# Minibinder design against an Agaricales Crinkler domain

The target is a Crinkler effector protein N-terminal domain-containing protein from Agaricales, possibly just one domain of it.

Target sequence: MKLNCLIEGESDVFVVPVGPEDVVSDLKKSIQSERVLGSLKDIDPHTLALWKPKNLNLIAAKPRNALVEHIGFLGDELSKFADELEAVDSVFSIFSTQPLRDYIHIIVKVPRTSE

Starting binder, 65 residues: SSPAERNRIELIRIYSEMIGVFSRRLQEVIRAIEAGRISRARFRKLARQATGLIADHTAKIRALL

Folding the sequences together gives this model.
């Protein structure tokens, strides 16, 4: 399974592969690894908060220039439109089938300070 | 109703809620320029962004009708 991920405040969508036995904690590690040379350098994967849109057809992955504004204007109301994932939950239970590639599946919130 | 129709109605509901959020952000931007907290250039940029998002989501709703 492949999930389209977006770090809050960024416009670059990136894809993370997920295996059938992965939990959300494994997904956080994979996300950090995908961006280890960029914005997630020196970030402990367990400090990442992963948010799933309540409807997987809600947030289009294109155009990229609209994503920063769209997510930014939601601000502290993101929880009205997405649910935070729990570290021990099975990813395949959360995403029962491969979601559509034209949409954002995971919004990544990064803690404010690097570690 | 079919799963596809239920999903369509759910998207309409969520887009409507998002339009509400963007309208409140526009109100915040209006209050900021009225209070002198932002420049006219900053106001125009933010107001164009907020109204653009409202228009985009309105169009998404209409496409689902």

The target's site combines helical residues, including H70, F73, L74 and K80, with loop residues such as N55, N57, L58, D76, E77 and F81. The binder meets it with two helices. All structures and outcomes here are computed predictions, with no binding measured. Each round makes one or more swaps in the reference, the best binder so far.

## Round 1: M18Q/H57T

M18, on binder helix 1, packs against target L58, L74 and F81, while H57, on helix 2, packs and hydrogen-bonds with target H70. The pair of swaps ranks better and becomes the reference. Q18 keeps L74 and F81 and hydrogen-bonds to H70, whereas T57 makes no steady contact. This round cannot say which swap helps.

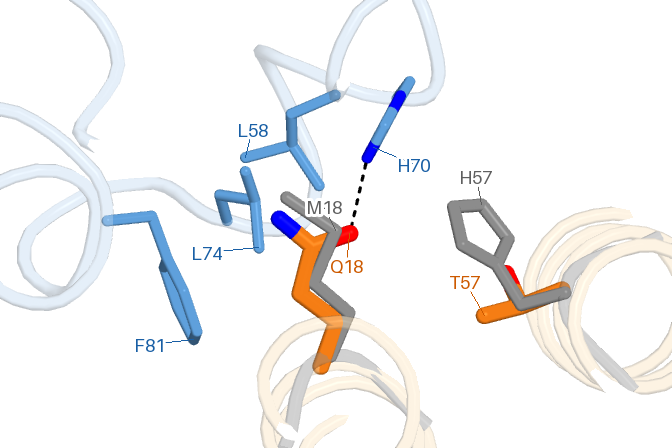
M18Q/H57T by target L58, H70, L74 and F81, with old side chains gray, new ones orange and target residues blue. Throughout, dashed lines are the polar contacts of just the one model drawn; the text goes by what most predictions agree on, which may be fewer bonds.

## Round 2: I14F

I14, on helix 1, rests against target L58 and F81. Phenylalanine is predicted to bind more tightly and is carried forward. It keeps both contacts and adds target K54 and N55. The extra reach may help, but so may removing a β-branched residue from a helix.

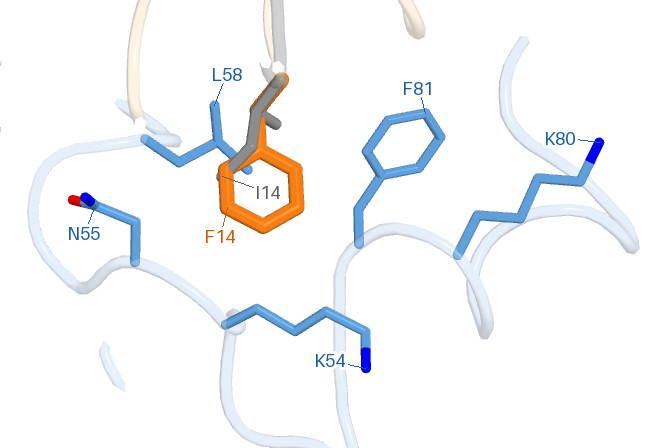
I14F beside target K54, N55, L58 and F81.

## Round 3: E17F/F22W

On helix 1, E17 touches target F81, and F22 lies against target H70, F73 and L74. The variant ranks far worse, with no reliable placement on the target. Crowding by tryptophan or loss of the glutamate could be responsible.

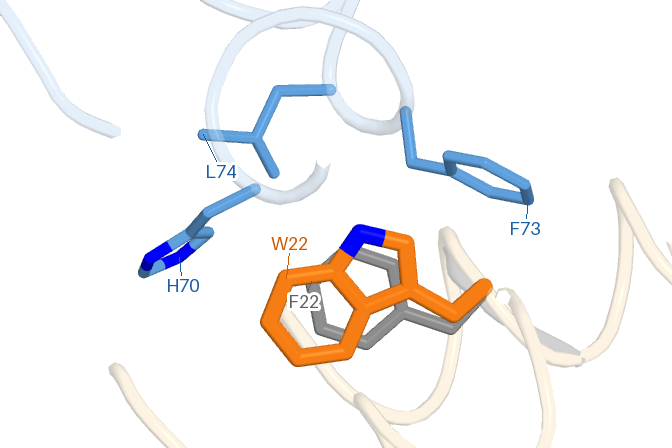
F22W overlaid on the reference pose, by target H70, F73 and L74.

## Round 4: Y15F/L53N

Y15 on helix 1 contacts target L58, and L53 on helix 2 contacts target H70 and F73. The design is predicted to bind far more weakly, and its position becomes uncertain. Polar asparagine may suit those rings poorly, though the missing tyrosine hydroxyl could also matter.

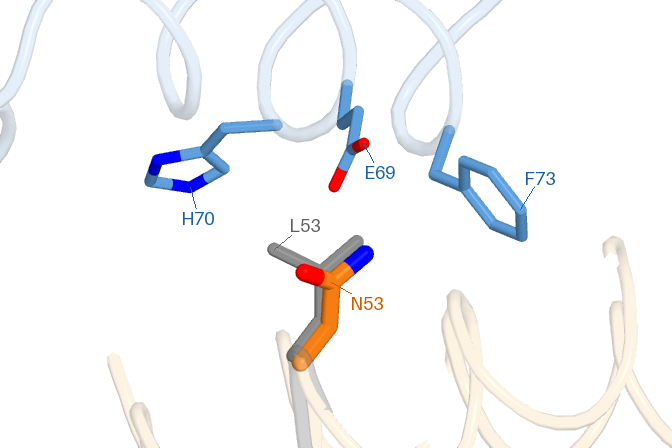
L53N overlaid on the reference pose, near target H70 and F73.

## Round 5: V21R

V21, on helix 1, sits among target L74, E77 and F81. Arginine ranks far worse, leaving no dependable pose. Although E77 offers an opposite charge, this largely nonpolar spot is probably too tight for a long, charged side chain.

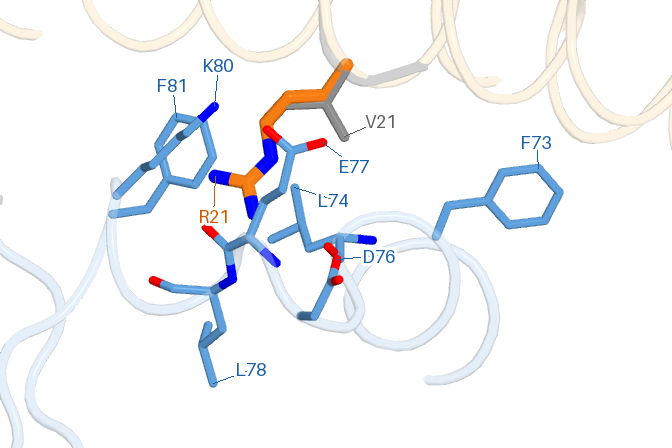
V21R overlaid on the reference pose, among target L74, E77 and F81.

## Round 6: R25H/L53Q

R25, on helix 1, forms salt bridges with target D76 and E77, packs on F73 and hydrogen-bonds to the F73 and L74 backbone. Binder L53 lies on target H70 and F73. Swapping both ranks far worse, and no convincing complex emerges. Short, mostly neutral histidine is unlikely to reproduce arginine's network, but the polar swap at 53 may share the blame.

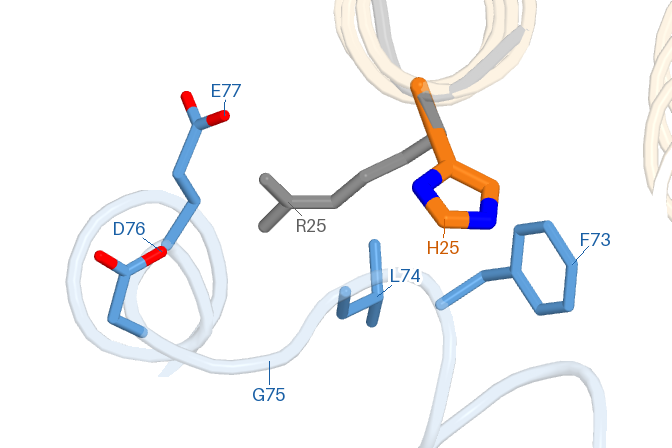
R25H overlaid on the reference pose, by target F73, L74, D76 and E77.

## Round 7: E17V

Binder E17 leans on target F81. With valine, predicted binding is far weaker and the docking unresolved. Losing one packing contact hardly explains this; the glutamate's charge, near target K80, may matter.

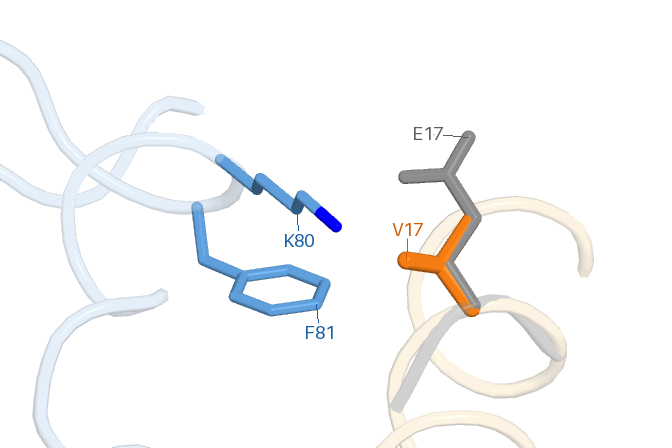
E17V overlaid on the reference pose, beside target K80 and F81.

## Round 8: Y15R/A50K

Binder Y15 touches target L58, and A50, on helix 2, touches target F73. This combination ranks far worse. R15 retains L58 and hydrogen-bonds to the target's N57 and L58 backbone, but K50 finds no stable partner. The binder shifts, so its Q18 and F22 leave target L74 and R25 stops packing on F73. The new hydrogen bonds apparently cannot offset the lost packing, whichever swap causes it.

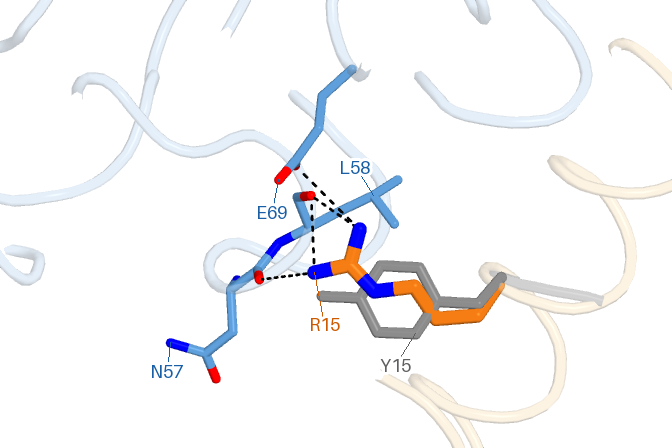
Y15R near target N57 and L58.

## Round 9: L11Q

L11, on helix 1, nestles against target N55, N57 and L58. Glutamine ranks far worse and cannot be placed with confidence. Despite the neighboring asparagines, the position seems to need leucine's nonpolar bulk.

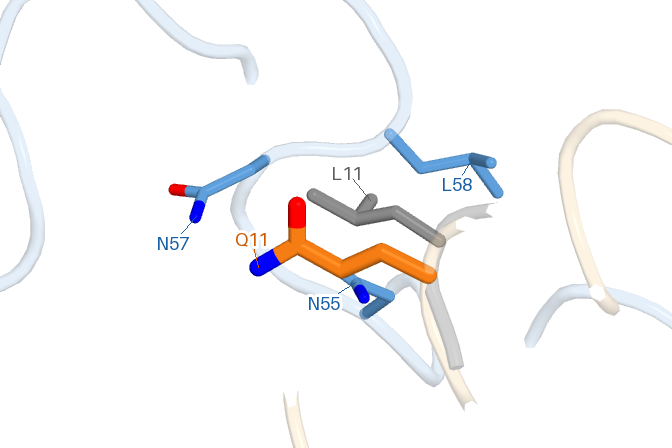
L11Q by target N55, N57 and L58.

## Round 10: Q18M

Binder Q18 hydrogen-bonds to target H70 and packs against L74 and F81. Restoring methionine ranks better, giving a new reference. M18 contacts target L58, L67, L74 and F81, a hydrophobic cluster that plausibly rewards a flexible, nonpolar chain. The gain comes despite losing the H70 bond and another between binder Q49 and target E69. In hindsight, H57T may have driven round 1, although position 14 has since changed too.

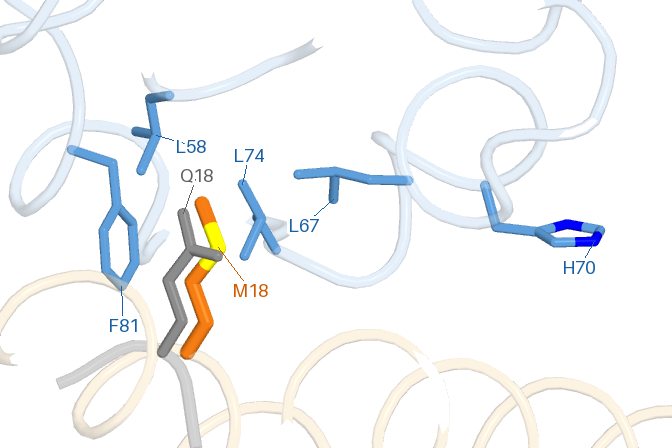
Q18M among target L58, L67, H70, L74 and F81.

## Round 11: N7Q

N7, on helix 1, hydrogen-bonds to target N55 and N57. The longer amide is predicted to bind more weakly. Q7 only grazes those residues, suggesting that the bonds depend on asparagine's length. New packing of binder M18 on target H70 and binder L53 on target E69 does not compensate.

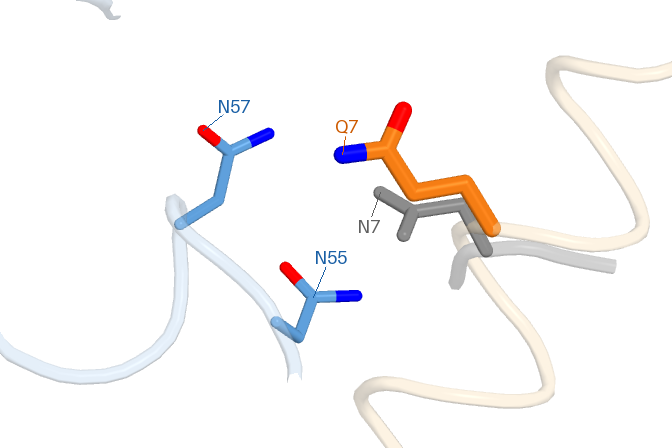
N7Q beside target N55 and N57.

## Round 12: L11P

Binder L11 packs against target N55, N57 and L58. Proline ranks far worse. It scarcely reaches N55 and L58, and binder N7 loses its bond to N55. Like glutamine, proline probably fails to replace leucine's packing, and it may also distort the helix.

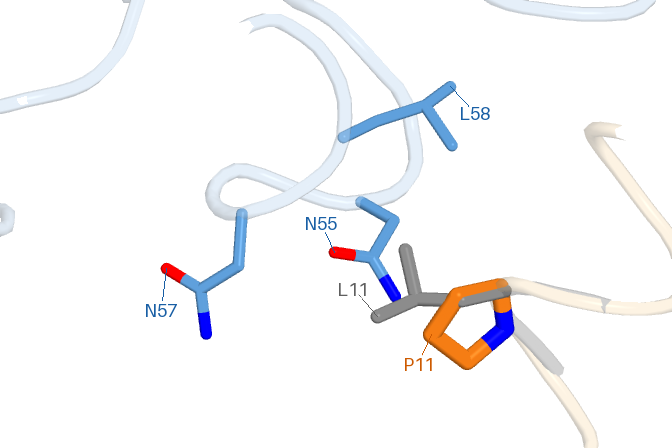
L11P by target N55, N57 and L58.

## Round 13: E17Y

Binder E17 contacts target F81. Tyrosine gives far weaker predicted binding and no trustworthy pose. As with valine, the lost charge is a possible cause.

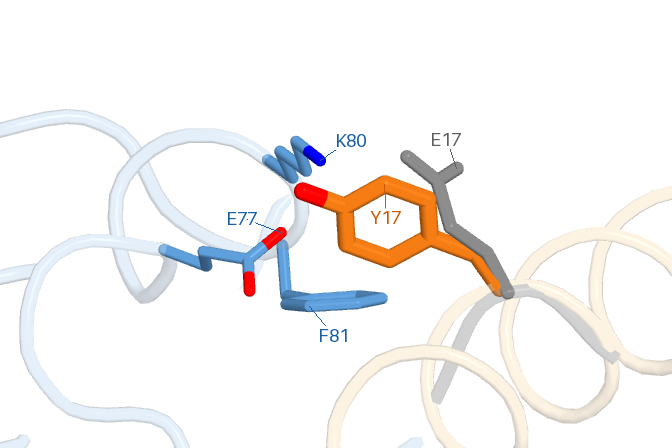
E17Y overlaid on the reference pose, near target E77, K80 and F81.

## Round 14: E17F

Phenylalanine now replaces binder E17, next to target F81, without an accompanying swap. It ranks far worse, again with no settled placement. E17F alone could therefore account for round 3, leaving the effect of F22W unknown.

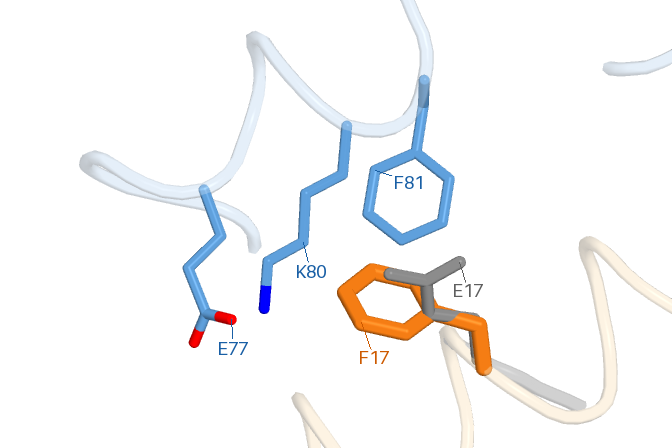
E17F overlaid on the reference pose, near target E77, K80 and F81.

## Round 15: A50L

Binder A50 offers only a methyl group to target F73. Leucine is predicted to bind more tightly and joins the reference. L50 packs on F73, and binder L46 now does too. Together they likely cover the aromatic ring more fully.

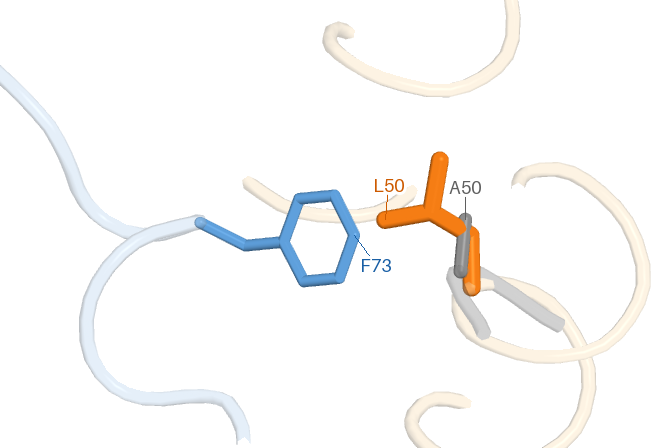
A50L against target F73.

## Round 16: L46K

L46, on helix 2, rests on target F73. Lysine ranks worse and hardly touches the ring, consistent with F73 preferring nonpolar cover. Elsewhere, binder N7 and Y15 lose hydrogen bonds to target N57 and the L58 backbone, and M18 leaves target L67. Added contacts from binder F22 to target H70 and binder Q49 to target E69 fall short of making up for it.

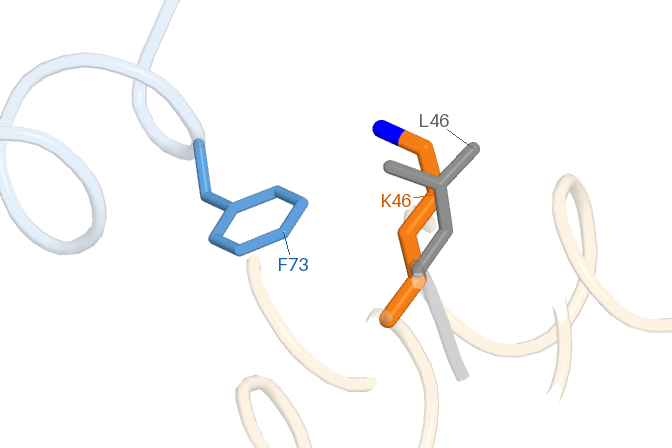
L46K beside target F73.

## Round 17: E17P

In the current reference, binder E17 packs on target K80 and F81 and forms a salt bridge with K80. Proline is predicted to bind more weakly. It keeps only the F81 contact. Every replacement tried here removes the negative charge, which supports a role for the salt bridge, but the contacts do not explain why proline costs less than the others.

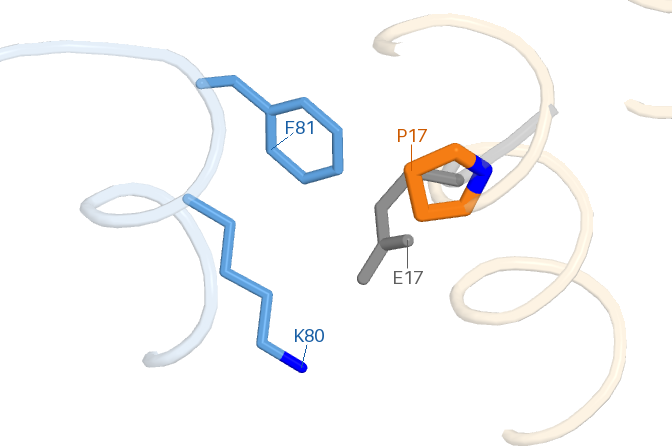
E17P by target K80 and F81.

## Round 18: Q49T

Q49, on helix 2, packs against target H70 and F73. Threonine ranks about the same, so the reference stands. T49 keeps both contacts, suggesting that the amide is dispensable. Binder E17 also comes near the like-charged target E77, with no evident net cost.

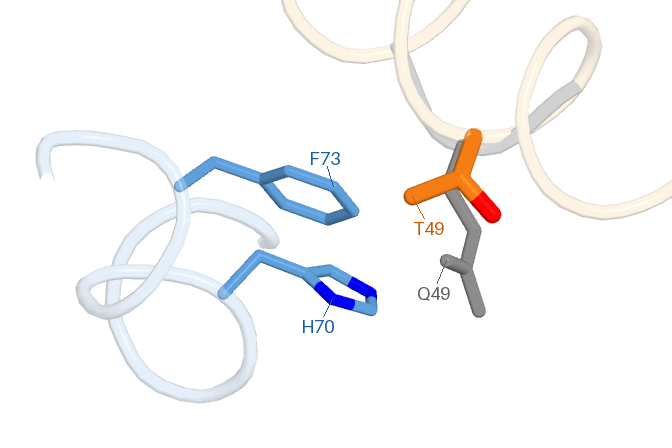
Q49T against target H70 and F73.

## Round 19: F14L

Binder F14 touches target K54, N55, L58 and F81. Leucine leaves predicted binding essentially unchanged and is not adopted. L14 contacts only L58, and binder E17 stops packing on target K80. The ring's extra contacts thus seem unnecessary, and round 2 may owe more to replacing isoleucine with a residue better suited to a helix.

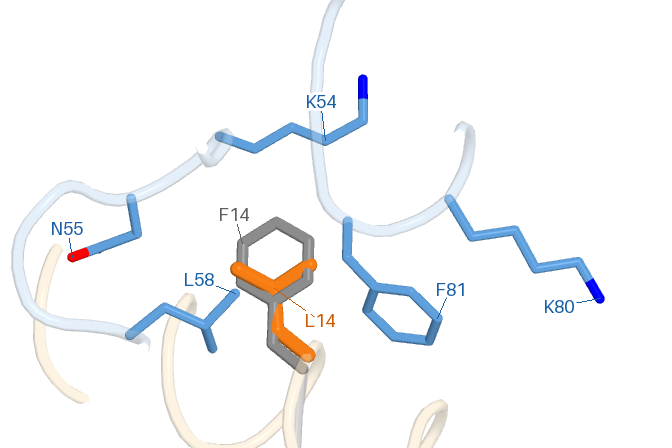
F14L near target K54, N55, L58, K80 and F81.

## The final design

The best design comes from round 15 and carries I14F/A50L/H57T. It ranks far better than the start, with a confidently predicted interface.

Final sequence: SSPAERNRIELIRFYSEMIGVFSRRLQEVIRAIEAGRISRARFRKLARQLTGLIADTTAKIRALL

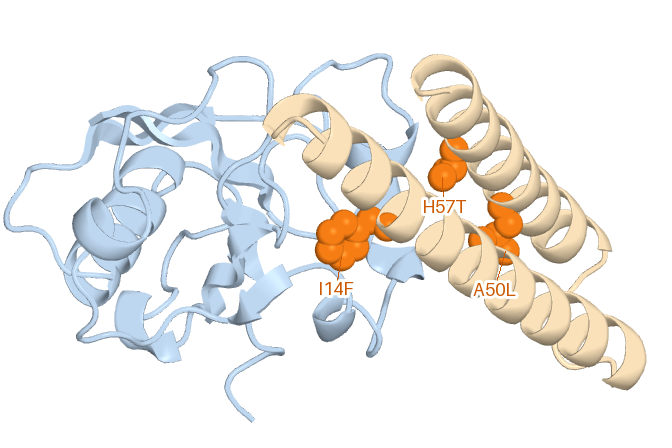
The final complex, with the target pale blue, the binder pale orange and side chains that differ from the start as orange spheres.

## What this target wants

The predictions favor a nonpolar core on helix 1: leucine at binder position 11, phenylalanine or leucine at 14, methionine at 18 and compact valine at 21, together covering target L58, L67, L74 and F81. On helix 2, they favor leucines at 46 and 50 against target F73, while 49 accepts glutamine or threonine and 57 needs no steady contact.

Around that core, the modelled interface favors asparagine at binder position 7 for target N55 and N57, and glutamate at 17 beside target K80. Binder R25, which pairs with target D76 and E77, looks worth keeping, as do Y15, F22 and L53, though these four were only changed in combination.

The swaps to avoid, by these predictions, are positive charges at 21 or 46, glutamine or proline at 11, a longer amide at 7, and loss of the glutamate at 17, even for a hydrophobic residue that might seem a natural partner for target F81.